A nanobody against GrpE from Buchnera aphidicola

The chemical problem at this site on the nucleotide exchange factor GrpE was how to cover a hydrophobic patch lying among charges. One helix presented an alanine and two leucines, with lysines and acidic residues close on either side. A binder had to bury the nonpolar groups while leaving their charged neighbours either water or a partner.

Target sequence: MINKIKIIKNLISDEKKEILFINKLSDKNMDIYLKRIEKDIYIFHKYSLSKIISSILPDIDNIEKSIALSKLDKKFQLIYIELKNILKLVMNVLNKYHVTTIYNTNVLLDPSIHQAISVSSSTTIQKNYIIEVMQKGYKLYKRVLRPAMVIVSQ

Starting nanobody (VHH): QVQLVESGGGSVQAGGSLRLSCAASGSTFSIYAVGWYRQAPGKQRELVAAIESGGLTLYADFVKGRFTISRDNAKNTVYLQMNSLKPEDTAVYYCKALLRGRDGYDDTEEYWGQGTQVTVSS

The two are predicted to dock like this:
Amino acid sequence: MINKIKIIKNLISDEKKEILFINKLSDKNMDIYLKRIEKDIYIFHKYSLSKIISSILPDIDNIEKSIALSKLDKKFQLIYIELKNILKLVMNVLNKYHVTTIYNTNVLLDPSIHQAISVSSSTTIQKNYIIEVMQKGYKLYKRVLRPAMVIVSQ
Amino acid sequence: QVQLVESGGGSVQAGGSLRLSCAASGSTFSIYAVGWYRQAPGKQRELVAAIESGGLTLYADFVKGRFTISRDNAKNTVYLQMNSLKPEDTAVYYCKALLRGRDGYDDTEEYWGQGTQVTVSS
């Protein structure tokens, strides 16, 4: 009688341990899936504007080109000022949404954010440093939307 | 040091054509914008046409489609094709270059060529 009760108690304890292990494994698997889904939602929200912002970058480039042309002649001074103000307002909005520009010169070439389109000699810029930015790059948070197109010193 | 050399000027009859050239020498640096200006005797220098490094162009109203500005990046040269020339187009034509500064807009350096005479006879 006592030995049969002990055997039954041991079998029940072994089953409880097995059930607890299966439940912990299932809970761990669900937690892993939930964390993946949360991460995917976070990334989606963070970068949801990526395509829209990328699509307007050529228009921003055209504003900058128009500023350059309007600088040539003082009769365009009002247009030059207004275009600069518009560009500033657009860039302020982009900055609110965590868009930053890649435009620094005299920095070491970084292939993750720069694209070298040519090399040139310079008396003032170290080898492998950026001489000039021909087209600005843009980032949304850490994602590069467009690399800066640069001339590199050699 | 950037030097600008104009060429292609001369005398032509009304209705004729000339092509002016502005060659930049002594620099391989980025030229931000190039403009053609003209100055007739007793008048102020005025913009004729301009082109920026990306190819966007601007023309004065008096051009009325008669002139075309273009650039050859390989030769670092800017052209002004002048068609249907009129006696009132008679002037000294100058090219002006803006070089990119640190800010690109407020920190630009200006260079002028010596000028080339264009004379249009009636």
């Amino acid at each position: 009688m006592i030995n049969k009760i002990k055997i039954i108690k041991n079998l029940i304890s072994d089953e409880k341990k097995e059930i607890l292990f299966i439940n912990k494994l299932s809970d761990k698997n669900m937690d892993i899936y939930l964390k993946r889904i949360e991460k995917d939602i976070y990334i989606f929200h963070k970068y949801s504007l990526s395509k829209i912002i990328s699509s307007i970058l050529p228009d921003i480039d055209n504003i900058e080109k128009s500023i350059a042309l309007s600088k040539l002649d003082k009769k365009f001074q009002l247009i030059y000022i207004e275009l600069k103000n518009i560009l500033k307002l657009v860039m302020n909005v982009l900055n609110k949404y965590h868009v930053t520009t890649i435009y620094n010169t005299n920095v070491l070439l970084d292939p993750s954010i720069h694209q070298a389109i040519s090399v040139s000699s310079s008396t003032t810029i170290q080898k492998n440093y950026i001489i000039e930015v021909m087209q600005k790059g843009y980032k949304l948070y850490k994602r590069v939307l467009r690399p800066a197109m640069v001339i590199v010193s050699q | 040091q950037v030097q600008l050399v104009e060429s292609g000027g001369g005398s032509v009859q009304a209705g004729g054509s000339l092509r002016l050239s502005c060659a930049a020498s002594g620099s391989t640096f980025s030229i931000y914008a190039v403009g053609w200006y003209r100055q007739a005797p007793g008048k102020q220098r005025e913009l004729v046409a301009a082109i920026e490094s990306g190819g966007l162009t601007l023309y004065a109203d008096f051009v009325k489609g008669r002139f075309t500005i273009s650039r050859d990046n390989a030769k670092n040269t800017v052209y002004l094709q002048m068609n249907s020339l009129k006696p009132e187009d008679t002037a000294v034509y100058y090219c002006k270059a803006l070089l990119r500064g640190r800010d690109g807009y407020d920190d630009t350096e200006e260079y002028w060529g010596q000028g080339t005479q264009v004379t249009v006879s009636s």

All structures and binding effects described here were computed, not measured. Numbering runs sequentially along each chain and follows no antibody scheme.

In the starting model, the binder's CDR2 lay against target Lys65 and Leu69, while CDR1 covered Ala68 and Leu72. CDR3 also met target Lys71 and Leu72, and reached out to Glu64 and Lys84. A script chose the substitutions, all in the binder, and applied each trial to the best design so far, the incumbent.

1. Leu56His replaced a CDR2 leucine that rested against target Lys65 and Leu69. Predicted binding after the substitution was worse than that of the incumbent, so the starting design stayed. The variant could not be placed reliably, but a polar imidazole was probably a poorer partner for a leucine and the aliphatic stem of a lysine.

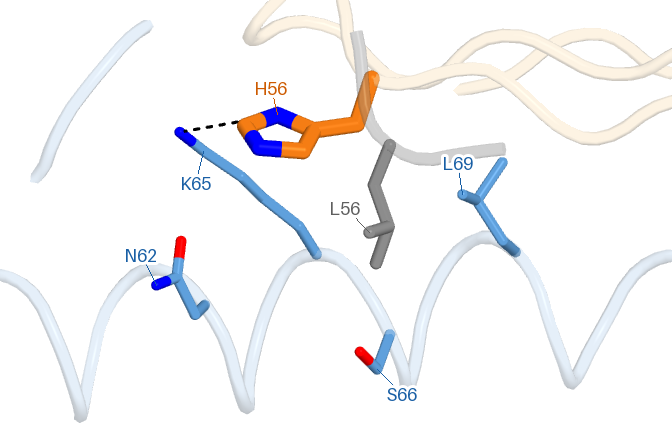
Leu56His, with the old side chain in gray, the new one in orange, and target Asn62, Lys65, Ser66 and Leu69 in blue. These views use one predicted model apiece and draw its polar contacts as dashes; a bond that most other predictions lack is treated as absent in the text.

2. Ser30Asp changed a CDR1 serine lying against target Glu132. By the model's reckoning, the variant was a far weaker binder than the incumbent, and it was dropped. No dependable pose emerged, although repulsion between the new carboxylate and Glu132 was a plausible cause.

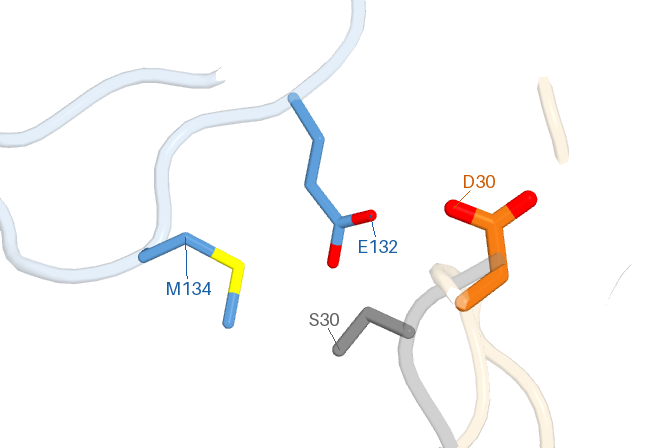
Ser30Asp laid onto the earlier design's pose, beside target Glu132 and Met134.

3. Ile51Thr put a smaller, polar residue at a CDR2 position that only grazed target Leu69. The substitution was expected to strengthen the complex, and this variant became the incumbent. Threonine grazed Leu69 too, so the local contact did not explain the gain. Elsewhere, the new model had binder Tyr32 reaching target Lys71 and binder Tyr37 hydrogen-bonding to Asp73, while Tyr105 and Asp106 in CDR3 had loosened their hold. The nanobody may have settled differently on the helix.

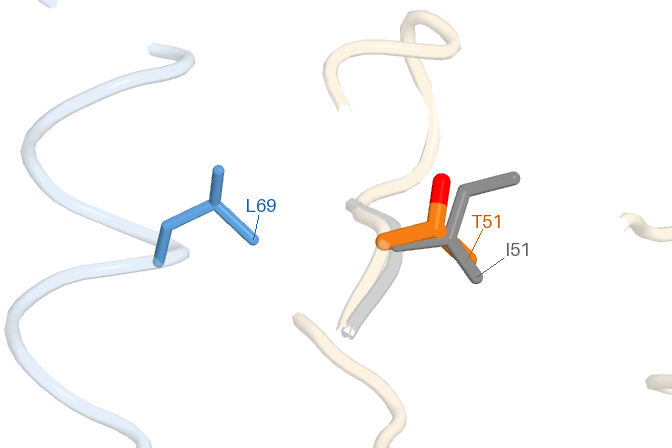
Ile51Thr near target Leu69, with the old binder laid onto the new pose.

4. Gly54Lys, Leu58Asp and Tyr105Trp came together. In CDR2, Gly54 had brushed target Lys65 and Leu58 had leaned on Phe76, while Tyr105 had no settled partner. The mutant was predicted to bind far less avidly than the incumbent and was discarded. Its pose was uncertain. A lysine beside Lys65 and a carboxylate against Phe76 both looked unfavourable, but the effects could not be separated.

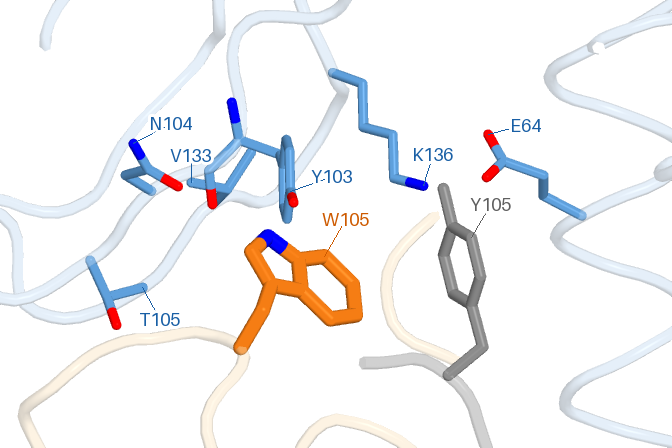
Tyr105Trp laid onto the earlier design's pose, with target residues including Glu64, Val133 and Lys136.

5. Asp106Gln removed a CDR3 charge in glancing contact with target Lys71 and Lys84. Computed binding was far worse than that of the incumbent, so aspartate stayed. The glutamine found no lasting partner, binder Tyr32 came away from target Lys71, and binder Tyr37 lost its hydrogen bond to Asp73. Even a loose attraction to the lysines may have helped to hold the wider interface in register.

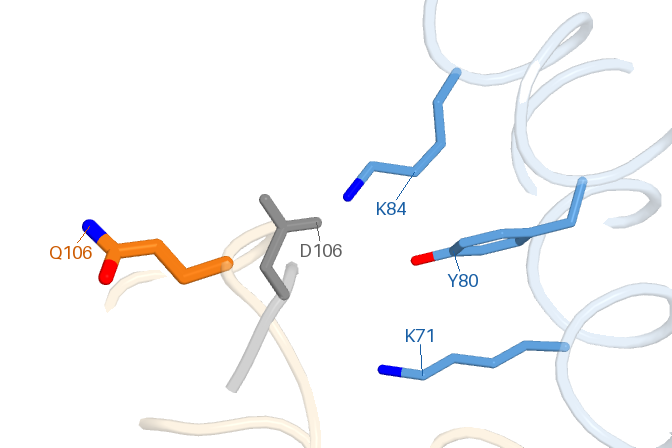
Asp106Gln with target Lys71, Tyr80 and Lys84.

6. Thr57Ser took a methyl group from a CDR2 residue at the edge of target Leu69. By the model's reckoning, the variant was about as good a binder as the incumbent, which kept its place. Serine made no persistent contact, and binder Leu58 moved from target Phe76 to Leu69, perhaps trading one hydrophobic contact for another of similar worth.

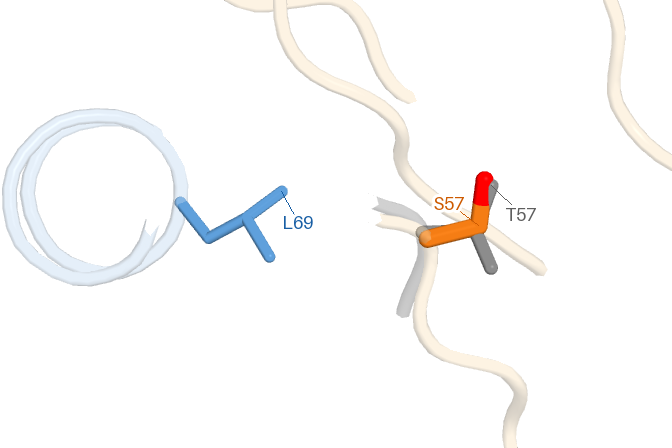
Thr57Ser beside target Leu69.

7. Glu110Asp shortened an acidic CDR3 side chain that had no regular contact with GrpE. The substitution was expected to weaken the complex greatly and was not kept. Aspartate did not engage the target either, so the contacts left this result unexplained. An effect on the shape of CDR3 was one possibility.

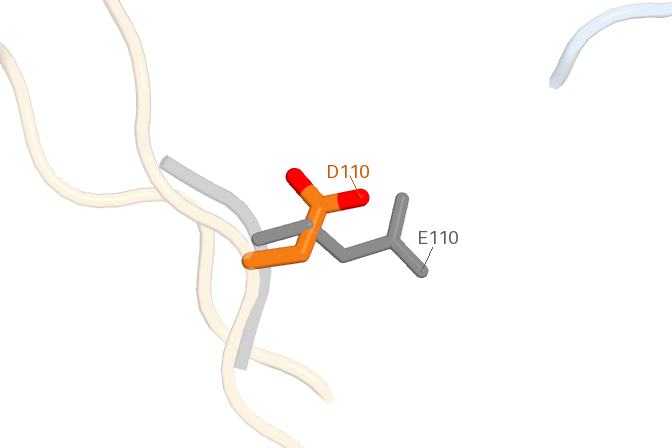
Glu110Asp, with no target residue close enough to be drawn.

8. Phe29His, Glu52Arg and Thr57Ala spanned CDR1 and CDR2. Phe29 had no stable target contact, Glu52 lay across target Lys65, Ala68 and Leu69, and Thr57 skimmed Leu69. The mutant was predicted to bind far less avidly than the incumbent and was set aside. It gave no trustworthy pose. Charge reversal beside Lys65 was the obvious suspect, though this trial did not isolate it.

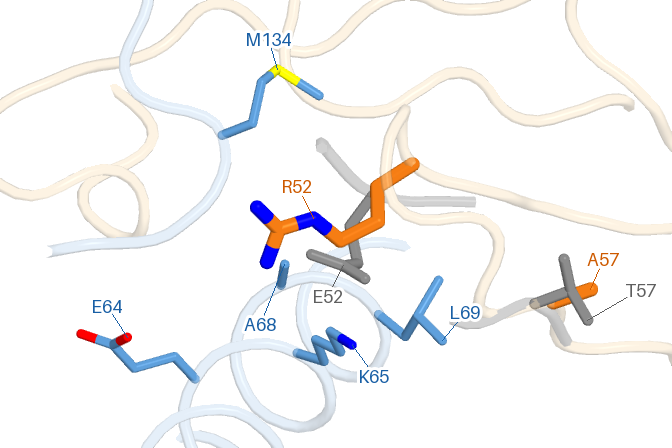
Glu52Arg and Thr57Ala, with target residues including Lys65, Ala68 and Leu69.

9. Tyr105Gln exchanged an unengaged CDR3 ring for an amide. Modelled binding was on par with that of the incumbent, which was retained. Glutamine was likewise unengaged, although binder Arg102 now met target Ile131. In this background the ring appeared to contribute little.

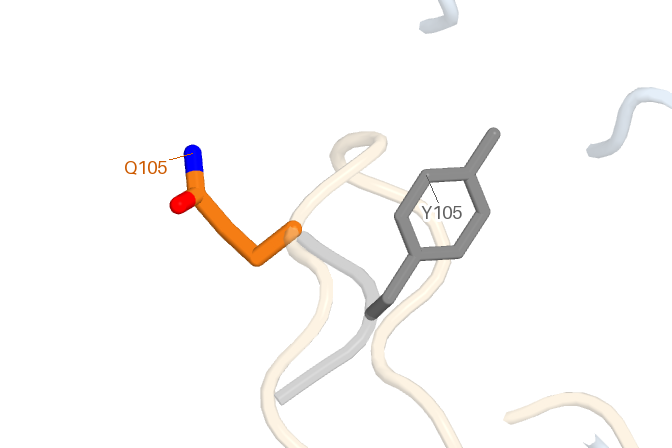
Tyr105Gln, with the old binder laid onto the new pose and no target residue near enough to show.

10. Leu58Ile, Tyr105His and Asp106Asn altered, respectively, the leucine on target Phe76, the free tyrosine and the aspartate near target Lys71 and Lys84. The model rated the variant a far weaker binder than the incumbent, and it went no further. No convincing pose was found. Losing the charge at binder position 106 would fit trial 5, but the other substitutions could have contributed.

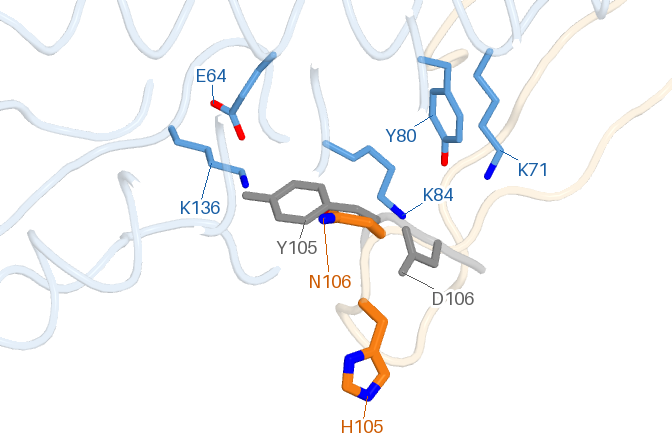
Tyr105His and Asp106Asn laid onto the earlier design's pose, with target residues including Glu64, Lys71 and Lys84.

11. Ser27Leu, Leu56Pro and Thr57Asn changed a CDR1 serine with no fixed partner, the leucine on target Lys65 and Leu69, and the threonine bordering Leu69. Together they were expected to weaken the complex severely, and the incumbent stood. The binding geometry was unresolved. Proline might have both removed the leucine's packing and distorted CDR2, though it was not tested alone.

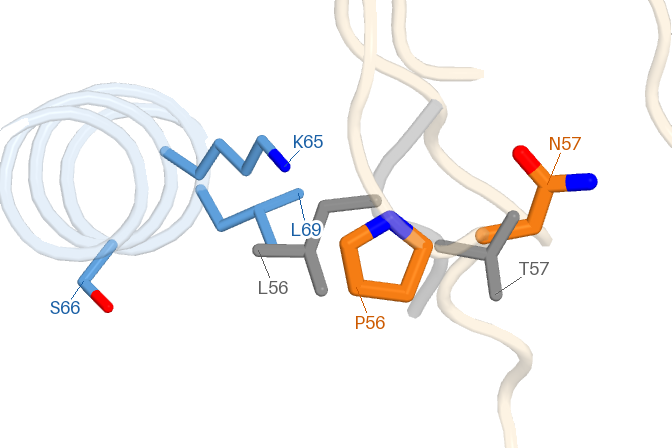
Leu56Pro and Thr57Asn with target Lys65, Ser66 and Leu69.

12. Tyr32Arg, Leu98Ala and Tyr105Asp were combined. Tyr32 in CDR1 had covered target Ala68 and Lys71, Leu98 in CDR3 had covered Lys71 and Leu72, and Tyr105 had been free. The mutant was predicted to bind far less avidly than the incumbent and was rejected. It could not be positioned with confidence. Stripping nonpolar cover from the helix while adding a positive charge near Lys71 offered a likely joint explanation.

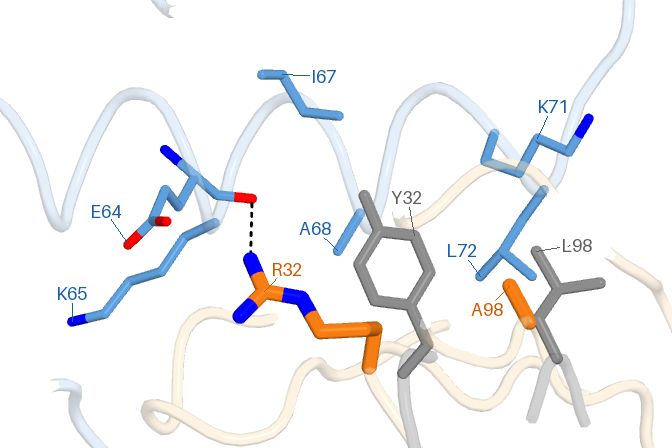
Tyr32Arg and Leu98Ala, with target residues including Ala68, Lys71 and Leu72.

13. Leu56Lys put a charge in place of the leucine against target Lys65 and Leu69. Predicted binding was worse than that of the incumbent, so leucine stayed. The lysine kept both contacts and added a hydrogen bond to target Ser66, but binder Tyr37 lost its bond to Asp73 and binder Lys96 its packing against Leu72. As with histidine, a polar residue seemed to suit this spot less well, even with an extra hydrogen bond.

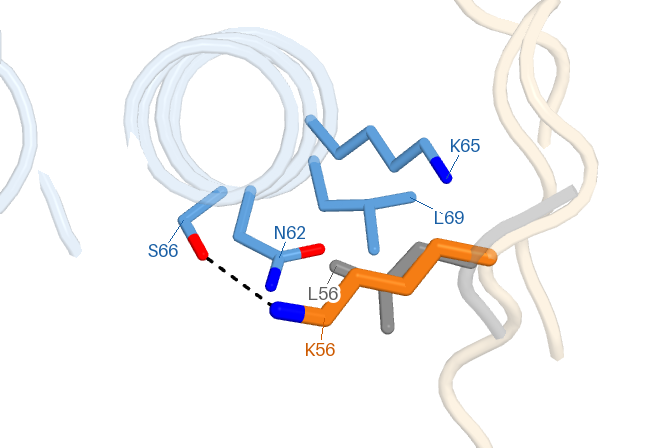
Leu56Lys with target Asn62, Lys65, Ser66 and Leu69.

14. Tyr32Ser removed the CDR1 ring lying over target Ala68 and Lys71. By the model's reckoning, the variant was a far weaker binder than the incumbent, and tyrosine was kept. There was no reliable pose to inspect. Serine was presumably too short to cover the alanine and the lysine stem.

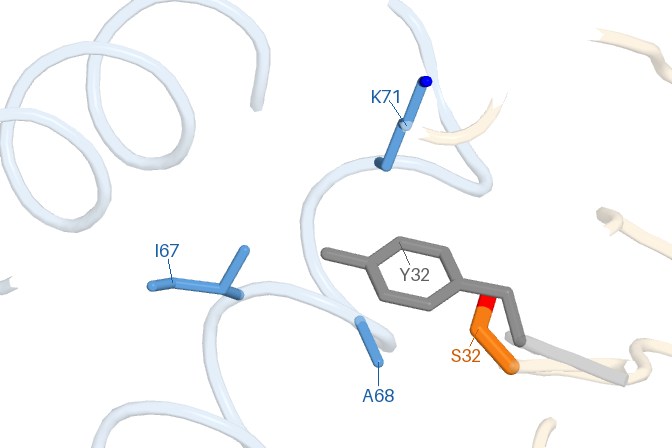
Tyr32Ser with target Ile67, Ala68 and Lys71.

15. Thr51Ile, Tyr105Asp and Glu110Asp restored the original residue at the position grazing target Leu69 and changed two CDR3 residues without lasting target contacts. The set was expected to weaken the complex greatly and was not adopted. Its pose was uncertain, but trials 3 and 7 suggested that Thr51Ile and Glu110Asp each carried a cost, leaving the effect of Tyr105Asp unknown.

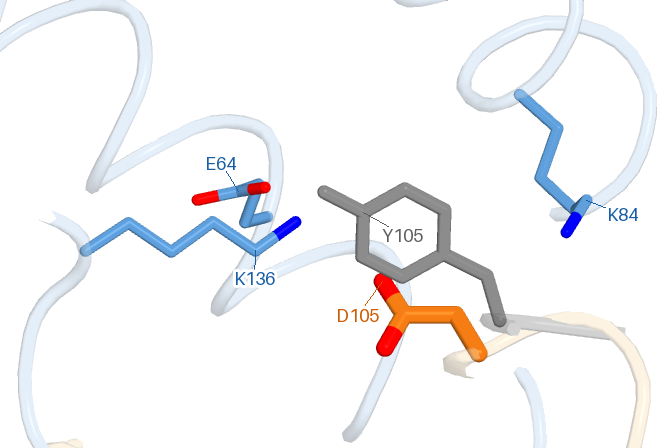
Tyr105Asp with target Glu64, Lys84 and Lys136.

16. Glu52Ser cut back the CDR2 glutamate spanning target Lys65, Ala68 and Leu69. The mutant was predicted to bind far less avidly than the incumbent, so glutamate remained. The model found no secure placement. Serine probably lacked both the reach to pack along the helix and the charge to complement Lys65.

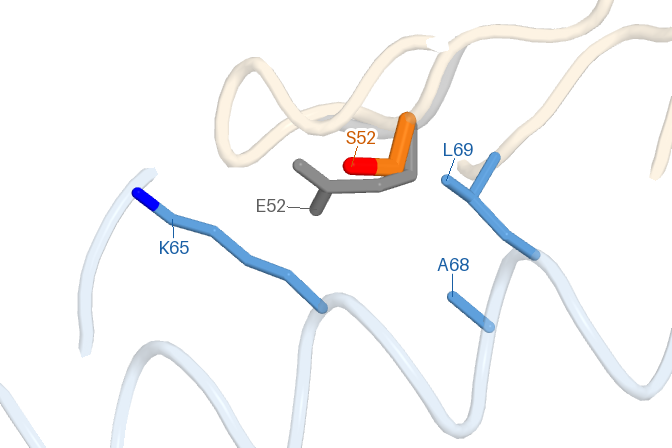
Glu52Ser laid onto the earlier design's pose, with target Lys65, Ala68 and Leu69.

17. Thr57Ser, Asp103Tyr and Tyr105Asp changed the threonine skimming target Leu69 and two CDR3 residues with no settled partners. Computed binding was better than that of the incumbent, and all three were carried forward. Ser57 and Tyr103 made no persistent contacts, and binder Leu58 again moved from target Phe76 to Leu69. Asp105 formed a backbone hydrogen bond to target Lys71, despite lying near the like charge of Glu64. Since Thr57Ser alone had been neutral, the gain probably involved the CDR3 substitutions, but neither could be credited individually.

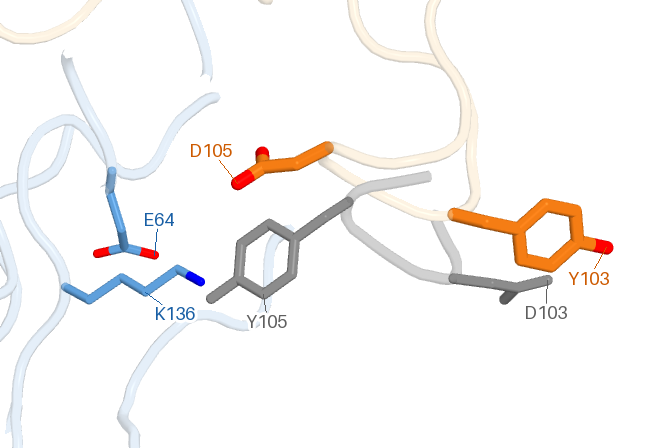
Tyr105Asp and Asp103Tyr with target Glu64 and Lys136.

The best design overall came from trial 17 and carried Ile51Thr, Thr57Ser, Asp103Tyr and Tyr105Asp. It was predicted to bind far better than the starting nanobody, and its interface was modelled with confidence.

Final sequence: QVQLVESGGGSVQAGGSLRLSCAASGSTFSIYAVGWYRQAPGKQRELVAATESGGLSLYADFVKGRFTISRDNAKNTVYLQMNSLKPEDTAVYYCKALLRGRYGDDDTEEYWGQGTQVTVSS

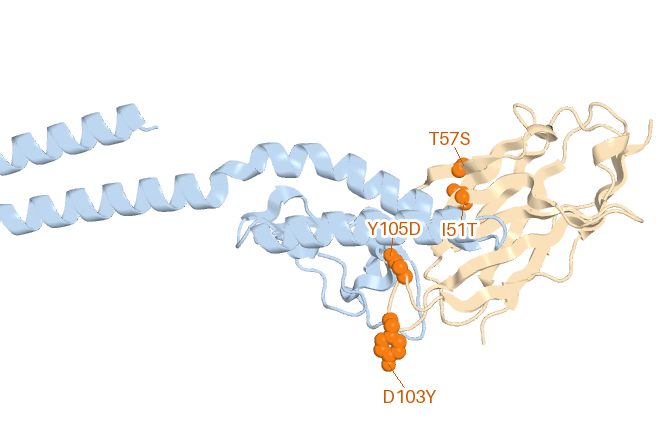
The whole final complex, with GrpE in pale blue, the binder in pale orange and the side chains that differ from the start as orange spheres.

The predictions favoured a binder that covered the target helix from Lys65 to Leu72. Single substitutions supported a large ring at binder position 32, a long acidic side chain at 52, a nonpolar leucine at 56 and an aspartate at 106, which ended in a salt bridge with target Lys84. Binder Ala33, Leu58, Lys96 and Leu98 completed the cover, with framework Tyr37 on target Asp73 and Leu47 on Phe76. Binder Arg71 and Arg100 formed salt bridges with target Glu132. None of these supporting residues was tested alone.

Away from the main contacts, the predictions preferred threonine to isoleucine at binder position 51 and glutamate to aspartate at 110, while 57 and 105 allowed some variation. They argued against an acid at 30 beside target Glu132, polar replacements at 56, neutralising 106, and trimming 32 or 52 to serine.